# Mutating a minibinder against a clan AA aspartic protease

The target is a clan AA aspartic protease from Eubacteriales, possibly a single domain of it.

Target sequence: MRIEHRDGLLFTSIKITYKGNSKIINDVVIDTGAATSIIAYDAVEDMGIHVEAGDRIMEYCSADGKKYNGFIKKLNEIKIGSQSINDIEIDFGTIDNSGQIKASIGLDILTKVGAVIDLKNFDFIVN

Starting binder sequence: MLRFLYRKDGRIYFVDDDNIVRVYTFAEARRLLAEGKIDLSSGFDERYLRDPDADTPPPWLPN

The two are predicted to dock like this:
């Protein structure tokens, strides 16, 4: 699976499925320095992903001291290359104000799919 | 204690001490306010329960 190296970041694409609706999300950063993954809310608001009673809220702080909130939803599937994870909880919220990053995939997903990042060939390999 | 999250479509959204979203009608929220169950430092304003045009953006949207 291809990695695009631009702007000092590694970009790829994923496919998510929620309540029978699927979407390919481009501009996904691979971030081995992040413990958790997050999807930008504005990348998926057309899929009916929104906060409901009983959902869990996450709070976090940016480096400038601003507080941000995200919410957790269970996706039916997240597909990364040839690998799929079913019934996975993912954070949804704000990643950046520019909208250039639509999701960030961290170690919670990278380790679960056994990802190999080939920086020589810019390949993202999941088995 | 309930921390204010946002108001939308005639409902008011809070987060409880377990970080779980609770959604109430304005009448229910008025009772919670009277019972001292709303954290007033969380950005809650009593006008959210009376003013039909006081919708607030969700915190996961940019300003």
């Amino acid at each position: 699976m291809r990695i695009e190296h631009r702007d000092g970041l590694l970009f790829t694409s994923i496919k998510i499925t929620y309540k029978g609706n699927s979407k390919i999300i481009n501009d996904v950063v691979i971030d081995t320095g992040a413990a958790t993954s997050i999807i930008a809310y504005d990348a998926v608001e057309d899929m009916g992903i929104h906060v409901e009673a009983g959902d869990r809220i996450m709070e976090y702080c940016s480096a400038d001291g601003k507080k941000y909130n995200g919410f957790i939803k269970k996706l039916n599937e997240i597909k990364i290359g040839s690998q799929s994870i079913n019934d996975i909880e993912i954070d949804f919220g704000t990643i950046d104000n520019s909208g250039q990053i639509k999701a960030s995939i961290g170690l919670d997903i990278l380790t679960k799919v056994g990802a190999v990042i080939d920086l020589k060939n810019f390949d993202f390999i999941v088995n | 204690m309930l921390r204010f999250l946002y108001r939308k479509d005639g409902r008011i959204y809070f987060v409880d001490d377990d970080n779980i979203v609770r959604v109430y009608t304005f009448a229910e929220a008025r009772r919670l306010l009277a019972e001292g169950k709303i954290d007033l430092s969380s950005g809650f304003d009593e006008r959210y329960l009376r003013d039909p045009d006081a919708d607030t953006p969700p915190p996961w949207l940019p300003n």

All structures and binding effects here are computational predictions, with no experimental measurements behind them.

## 1. L5I/V23I/L61A

The L5I/V23I/L61A mutant's predicted binding parallels that of the running best, the starting design, which stays. Binder I5 rests against target I57 as leucine did, and binder A61 still meets target Y41. Binder I23 keeps valine's contact with target A53 and extends to E52, while binder W60 picks up target I57 and G70. These nonpolar exchanges seem tolerated together, but the added contacts bring no evident benefit.

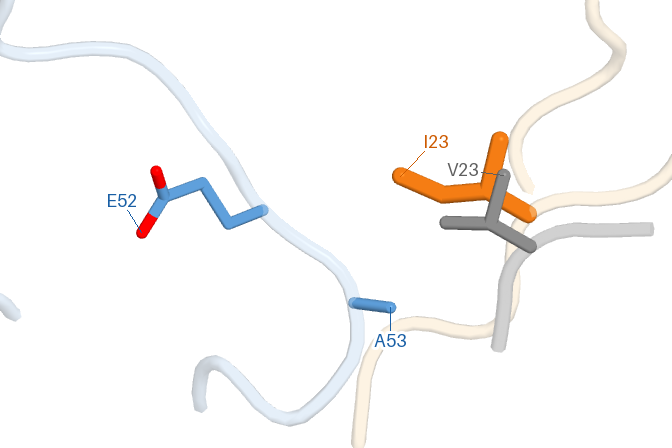
V23I beside target E52 and A53, with the old side chain in gray, the new one in orange and target residues in blue. Each close-up shows one of several predicted models, with close polar atoms joined by dashes; the description keeps to bonds found in a majority of the models.

## 2. N19K/V23E/W60L

The N19K/V23E/W60L mutant is predicted to engage the target less strongly than the running best, and is dropped. Binder W60 lies against target Y41, V51, F71 and G93, with its backbone hydrogen-bonded to T94. Leucine retains only Y41, suggesting that it cannot cover the surface an aromatic ring does.

Binder E23 only grazes target A53, while binder K19 preserves the backbone hydrogen bond to target I57 and adds packing there. The binder repositions: its Y6 now engages target V51, but its L5, Y13 and P59 lose their contacts. The cost cannot be assigned to one mutation.

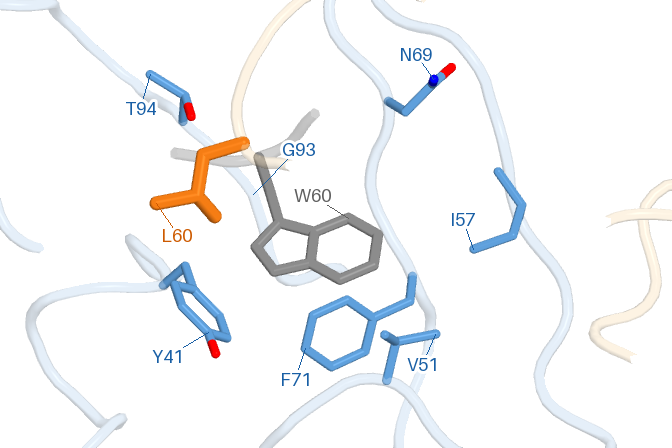
W60L with target Y41, V51, F71, G93 and T94.

## 3. V21N/V23Y

The computed binding call for V21N/V23Y is a large loss, and neither mutation is kept. No reliable bound arrangement emerges. In the running best, binder V21 nestles among target V51, E52, A53, D55 and I57 and forms backbone hydrogen bonds with G54 and D55, pairing the binder's third strand with the target. A polar asparagine may be costly to bury here, and tyrosine may crowd the place beside target A53.

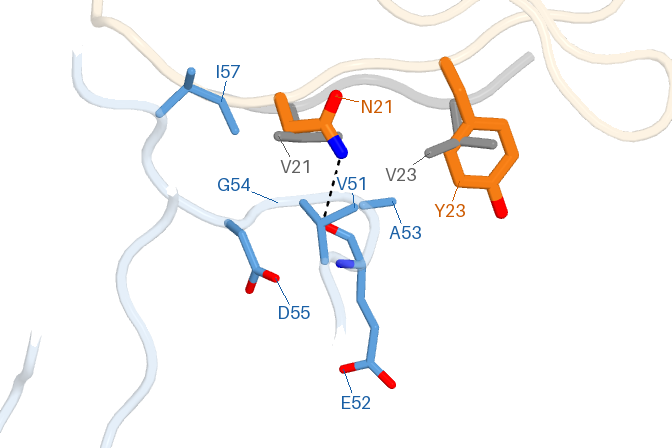
V21N/V23Y at the target stretch from V51 to D55, with I57.

## 4. I20L

With I20L, the binder's predicted affinity holds steady, so isoleucine stays. Binder I20 touches target G54 and R56, whereas leucine keeps only R56, which also gains a hydrogen bond from the backbone of binder D18. Side chains alternate sides along a strand, and this neighbor of binder V21 appears to accept either branching pattern.

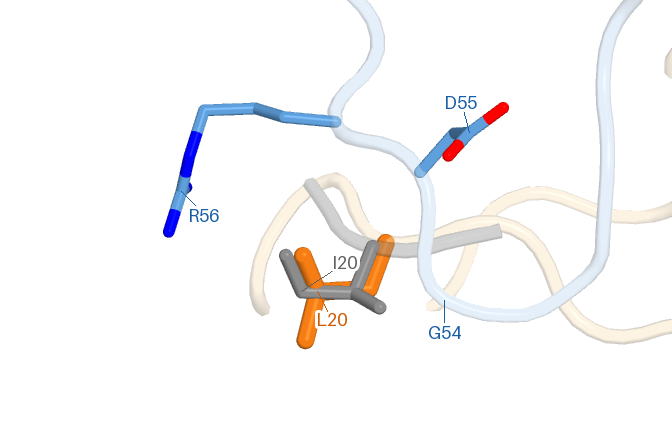
I20L beside target G54, D55 and R56.

## 5. Y6Q/S41D

The Y6Q/S41D mutant outperforms the running best in predicted binding and replaces it. Binder position 6, on the first strand, only brushes target V51 as either tyrosine or glutamine. Binder position 41, in a loop, makes no lasting contact as serine or aspartate. The contacts do not explain the gain or show which mutation supplies it.

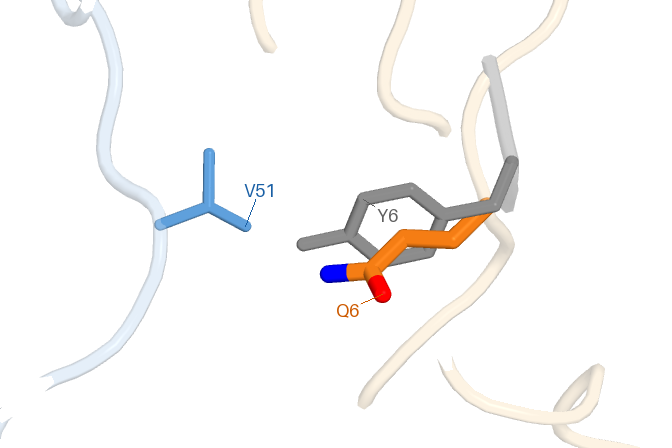
Y6Q near target V51.

## 6. V23W/W60I

The V23W/W60I mutant is modelled to engage the target far less strongly than the running best, and is set aside. It has no dependable docked structure. Binder position 23 trades a compact valine against target A53 for a bulky indole, while position 60 gives up the ring that spans target Y41, V51, N69, F71 and G93. Crowding at one site and lost coverage at the other are both plausible.

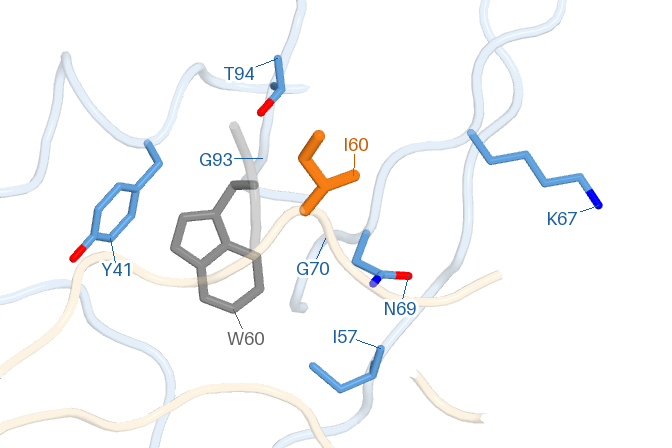
W60I laid onto the earlier design's pose, with target Y41, I57, N69, G70, G93 and T94.

## 7. W60F

The predicted binding call for W60F is a gain, and this mutant becomes the running best. Binder F60 keeps target Y41, V51, N69 and F71, along with the backbone hydrogen bond to T94. It gives up target G93 and reaches I57 and G70.

This lone mutation earns the credit. The smaller, wholly nonpolar ring probably seats better among these largely hydrophobic residues. The new contacts may not be the whole reason, since tryptophan also reaches them in mutant 1 without a gain.

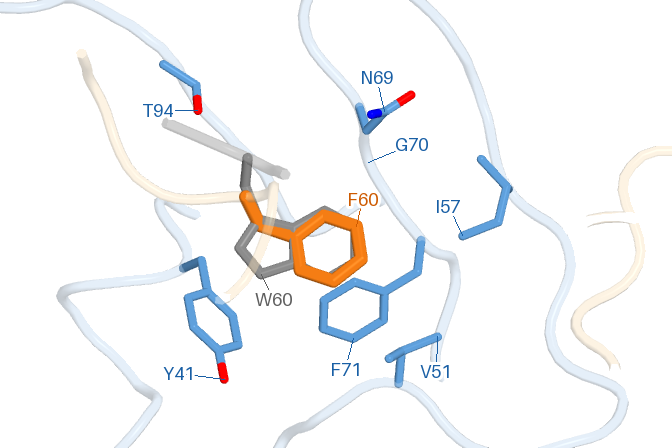
W60F among target Y41, V51, I57, N69, G70, F71 and T94.

## 8. Y13W/V21I

With Y13W/V21I, predicted affinity falls sharply, and the running best stands. Binder W13, on the second strand, adds target E52 to tyrosine's contact with V51. Binder I21 keeps its backbone hydrogen bonds but no longer packs against target E52 or D55.

The binder settles differently, its F60 losing target Y41 and V51 and its L5 losing V51. Binder L61 and P62 move onto target V51 and Y41, respectively. Extra bulk in the strands may be dislodging the aromatic ring, though either mutation could be responsible.

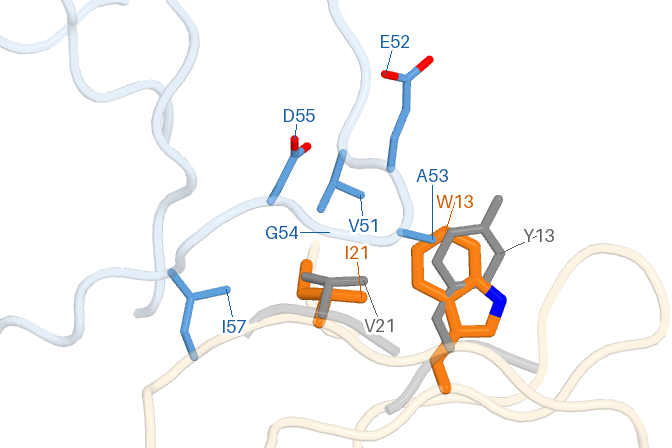
Y13W/V21I with target V51, E52, A53, G54, D55 and I57.

## 9. A27E/L40P

The A27E/L40P mutant's computed binding is on a par with the running best, and it is not adopted. Binder position 27 lies in the first helix and position 40 in a loop, both without persistent target contact before or after. The added charge and backbone restraint appear to matter little.

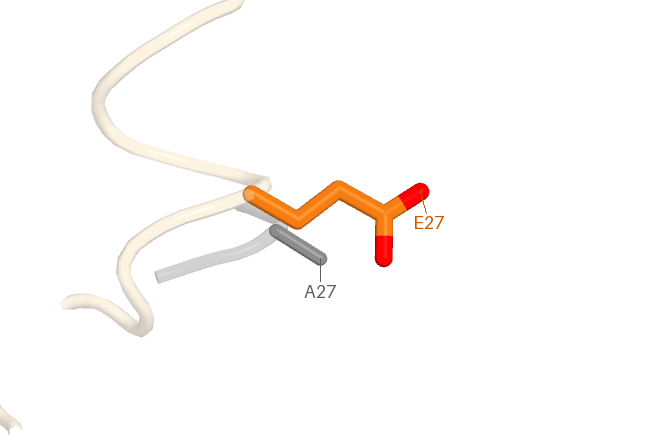
A27E, with no target residue close enough to be drawn.

## 10. L40P

The L40P mutant is expected to engage the target about as strongly as the running best, so leucine remains. Neither side chain holds a contact with the target. This binder loop seems to accommodate proline, which also suggests that A27E has little effect in mutant 9.

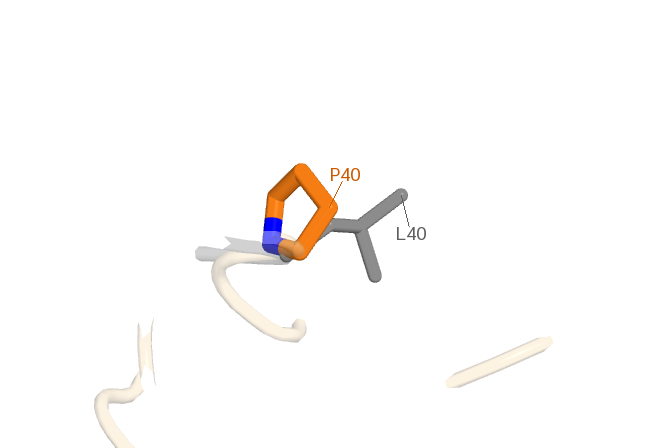
L40P, with no target residue within drawing range.

## 11. F26I/A27E/R50K

The modelled binding call for F26I/A27E/R50K is a gain, and all three mutations enter the running best. Binder positions 26 and 27 are in the first helix and position 50 is in the second. None contacts the target consistently in either form, so the contacts leave the gain unexplained. An effect on the binder's own fold is possible, but no single mutation can be credited.

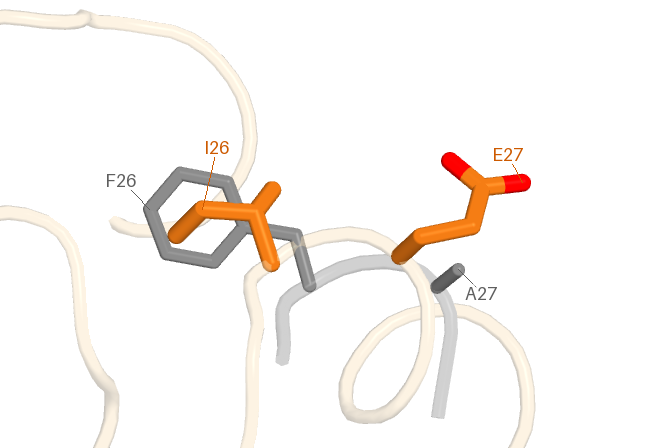
F26I/A27E, with no target residue near enough to show.

## 12. Q6N/P58L/F60W

With Q6N/P58L/F60W, the binder's predicted affinity drops steeply, and the mutant is discarded. Binder N6 loses glutamine's faint touch on target V51. Binder P58 sits against target Y41, which leucine scarcely reaches, and tryptophan at binder position 60 loses target I57 while keeping the other contacts.

Undoing W60F likely accounts for part of the loss. Removing proline may also loosen the loop that presents the ring.

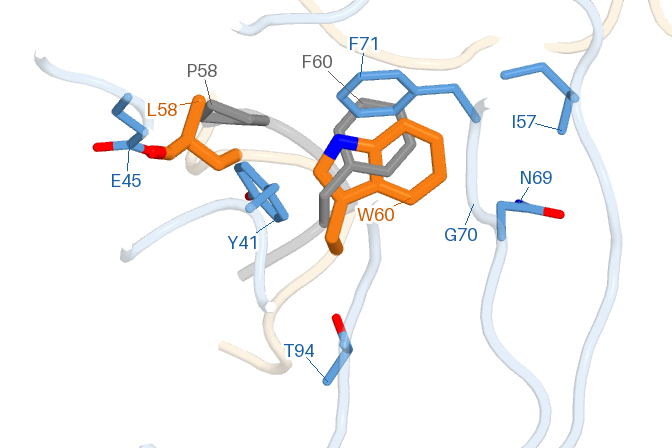
P58L/F60W with target Y41, I57, N69, G70, F71 and T94.

## 13. Q6Y/I12L/K50R

The Q6Y/I12L/K50R mutant underperforms the running best in predicted binding and is not retained. Binder Y6 now leans on target V51, but binder L5 loses that residue and binder P58 loses target Y41. Binder positions 12 and 50 remain without stable target contact. The mutations at 6 and 50 each reverse part of an earlier gain, which fits a preference for glutamine or lysine there without establishing either.

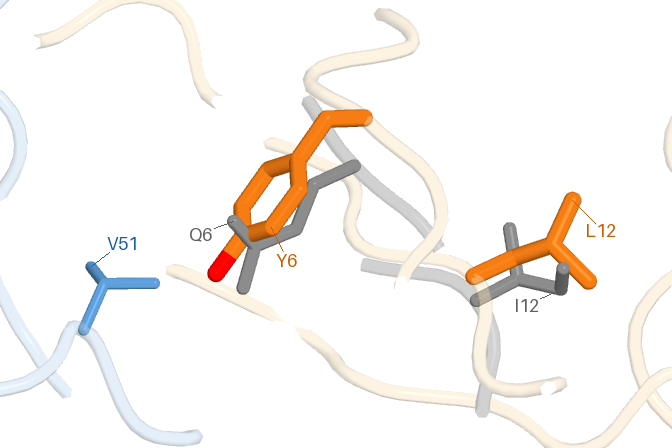
Q6Y/I12L, with target V51.

## 14. K8F/N19I/F60L

The K8F/N19I/F60L mutant is predicted to engage the target much less strongly than the running best, which is unchanged. Its placement on the target is too uncertain to read contacts from. Beforehand, binder K8 merely skims target H50, and binder N19 bonds to target I57 through its backbone, which isoleucine could in principle also do. Losing the F60 ring is the likeliest cause, since every mutant with an aliphatic residue there fares worse, though always alongside other mutations.

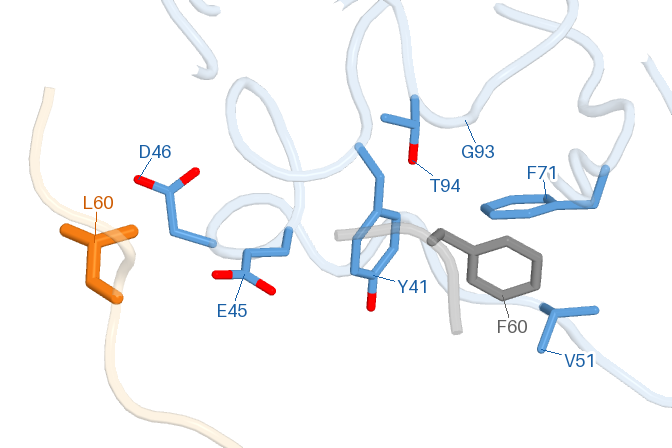
F60L laid onto the earlier design's pose, with target Y41, V51, F71, G93 and T94.

## 15. Y13M/V21I

The computed binding call for Y13M/V21I is a large loss, and it is not carried forward. No trustworthy complex is obtained. Methionine replaces the binder ring lying against target V51, and isoleucine again enlarges binder position 21. V21I is shared with mutant 8, hinting at a snug site for valine, but both mutants also remove binder Y13.

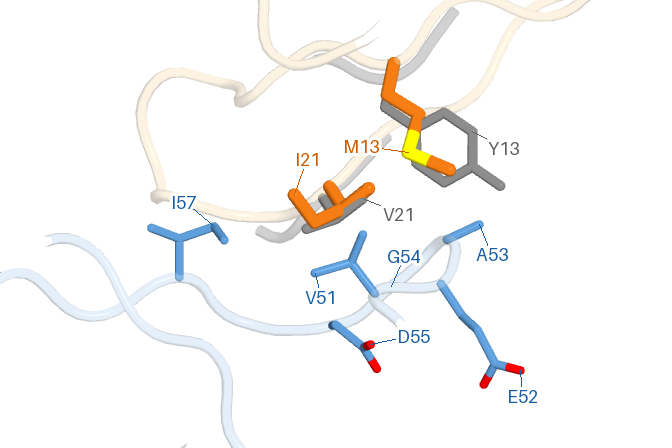
Y13M/V21I beside target V51, E52, A53, G54, D55 and I57.

## 16. F60Y

With F60Y, predicted affinity falls, so phenylalanine stays. Binder Y60 keeps target Y41, V51 and F71 and the backbone hydrogen bond to T94, but loses I57, N69 and G70. The only chemical difference is a hydroxyl, whose length and polarity probably keep the ring from seating as phenylalanine does.

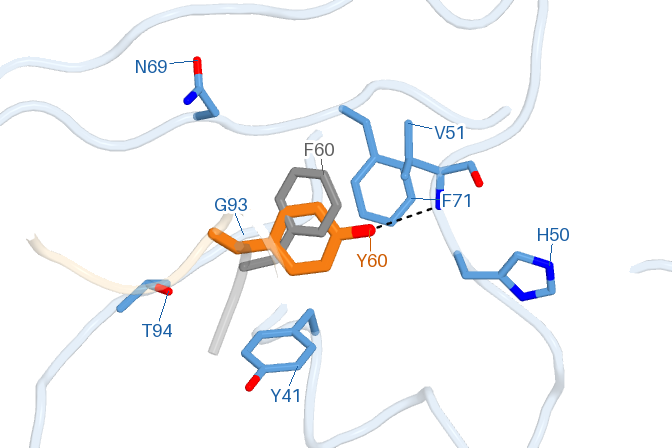
F60Y with target Y41, V51, N69, F71 and T94.

## 17. Y48P/P62K

The Y48P/P62K mutant's modelled binding falls short of the running best, and it is left behind. Binder P62 rests against target N97, whereas the flexible lysine only brushes T94 and N97. Binder position 48 has no regular target contact either way, but proline could disturb the second helix. Either mutation may contribute.

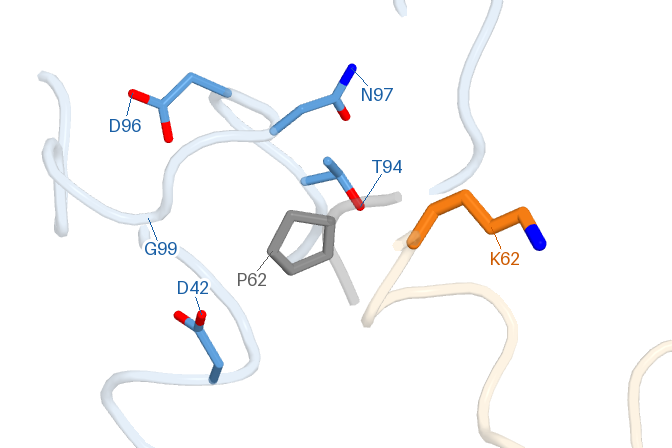
P62K near target D42, T94, D96, N97 and G99.

## The overall best design

Mutant 11 is the overall best, with far better predicted binding than the start and a confidently modelled interface. It carries Y6Q/F26I/A27E/S41D/R50K/W60F.

Final binder sequence: MLRFLQRKDGRIYFVDDDNIVRVYTIEEARRLLAEGKIDLDSGFDERYLKDPDADTPPPFLPN

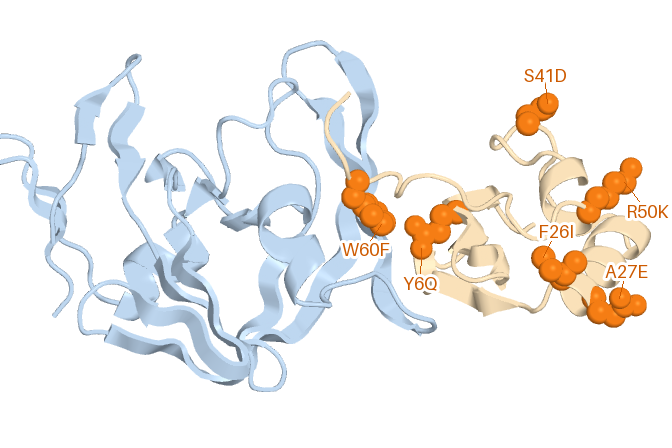
The final complex, with the target in pale blue, the binder in pale orange and side chains that differ from the start as orange spheres.

## What this target wants from a binder

The predictions favor a binder strand paired with the target's backbone, through N19 to target I57 and through V21 to target G54 and D55. Compact valine is favored at binder position 21, flanked by isoleucine or leucine at 20 and valine or isoleucine at 23. Binder L5, Y13 and V15 add hydrophobic cover over target V51 and I57.

They also favor phenylalanine at binder position 60, set among target Y41, V51, I57, N69, G70 and F71, with its backbone bonded to T94. This is the best-supported preference, as both tryptophan and tyrosine do worse in direct comparisons. Around it, binder P58 and L61 meet target Y41, and binder P62 meets target N97.

On evidence from combined mutations only, the predictions argue against aliphatic residues at binder position 60, larger or polar residues at 21, aromatic or acidic ones at 23, and replacing Y13, P58 or P62. Binder Q6, I26, E27, D41 and K50 arrive in favored combinations, but the contacts give no reason to treat any one of them as required.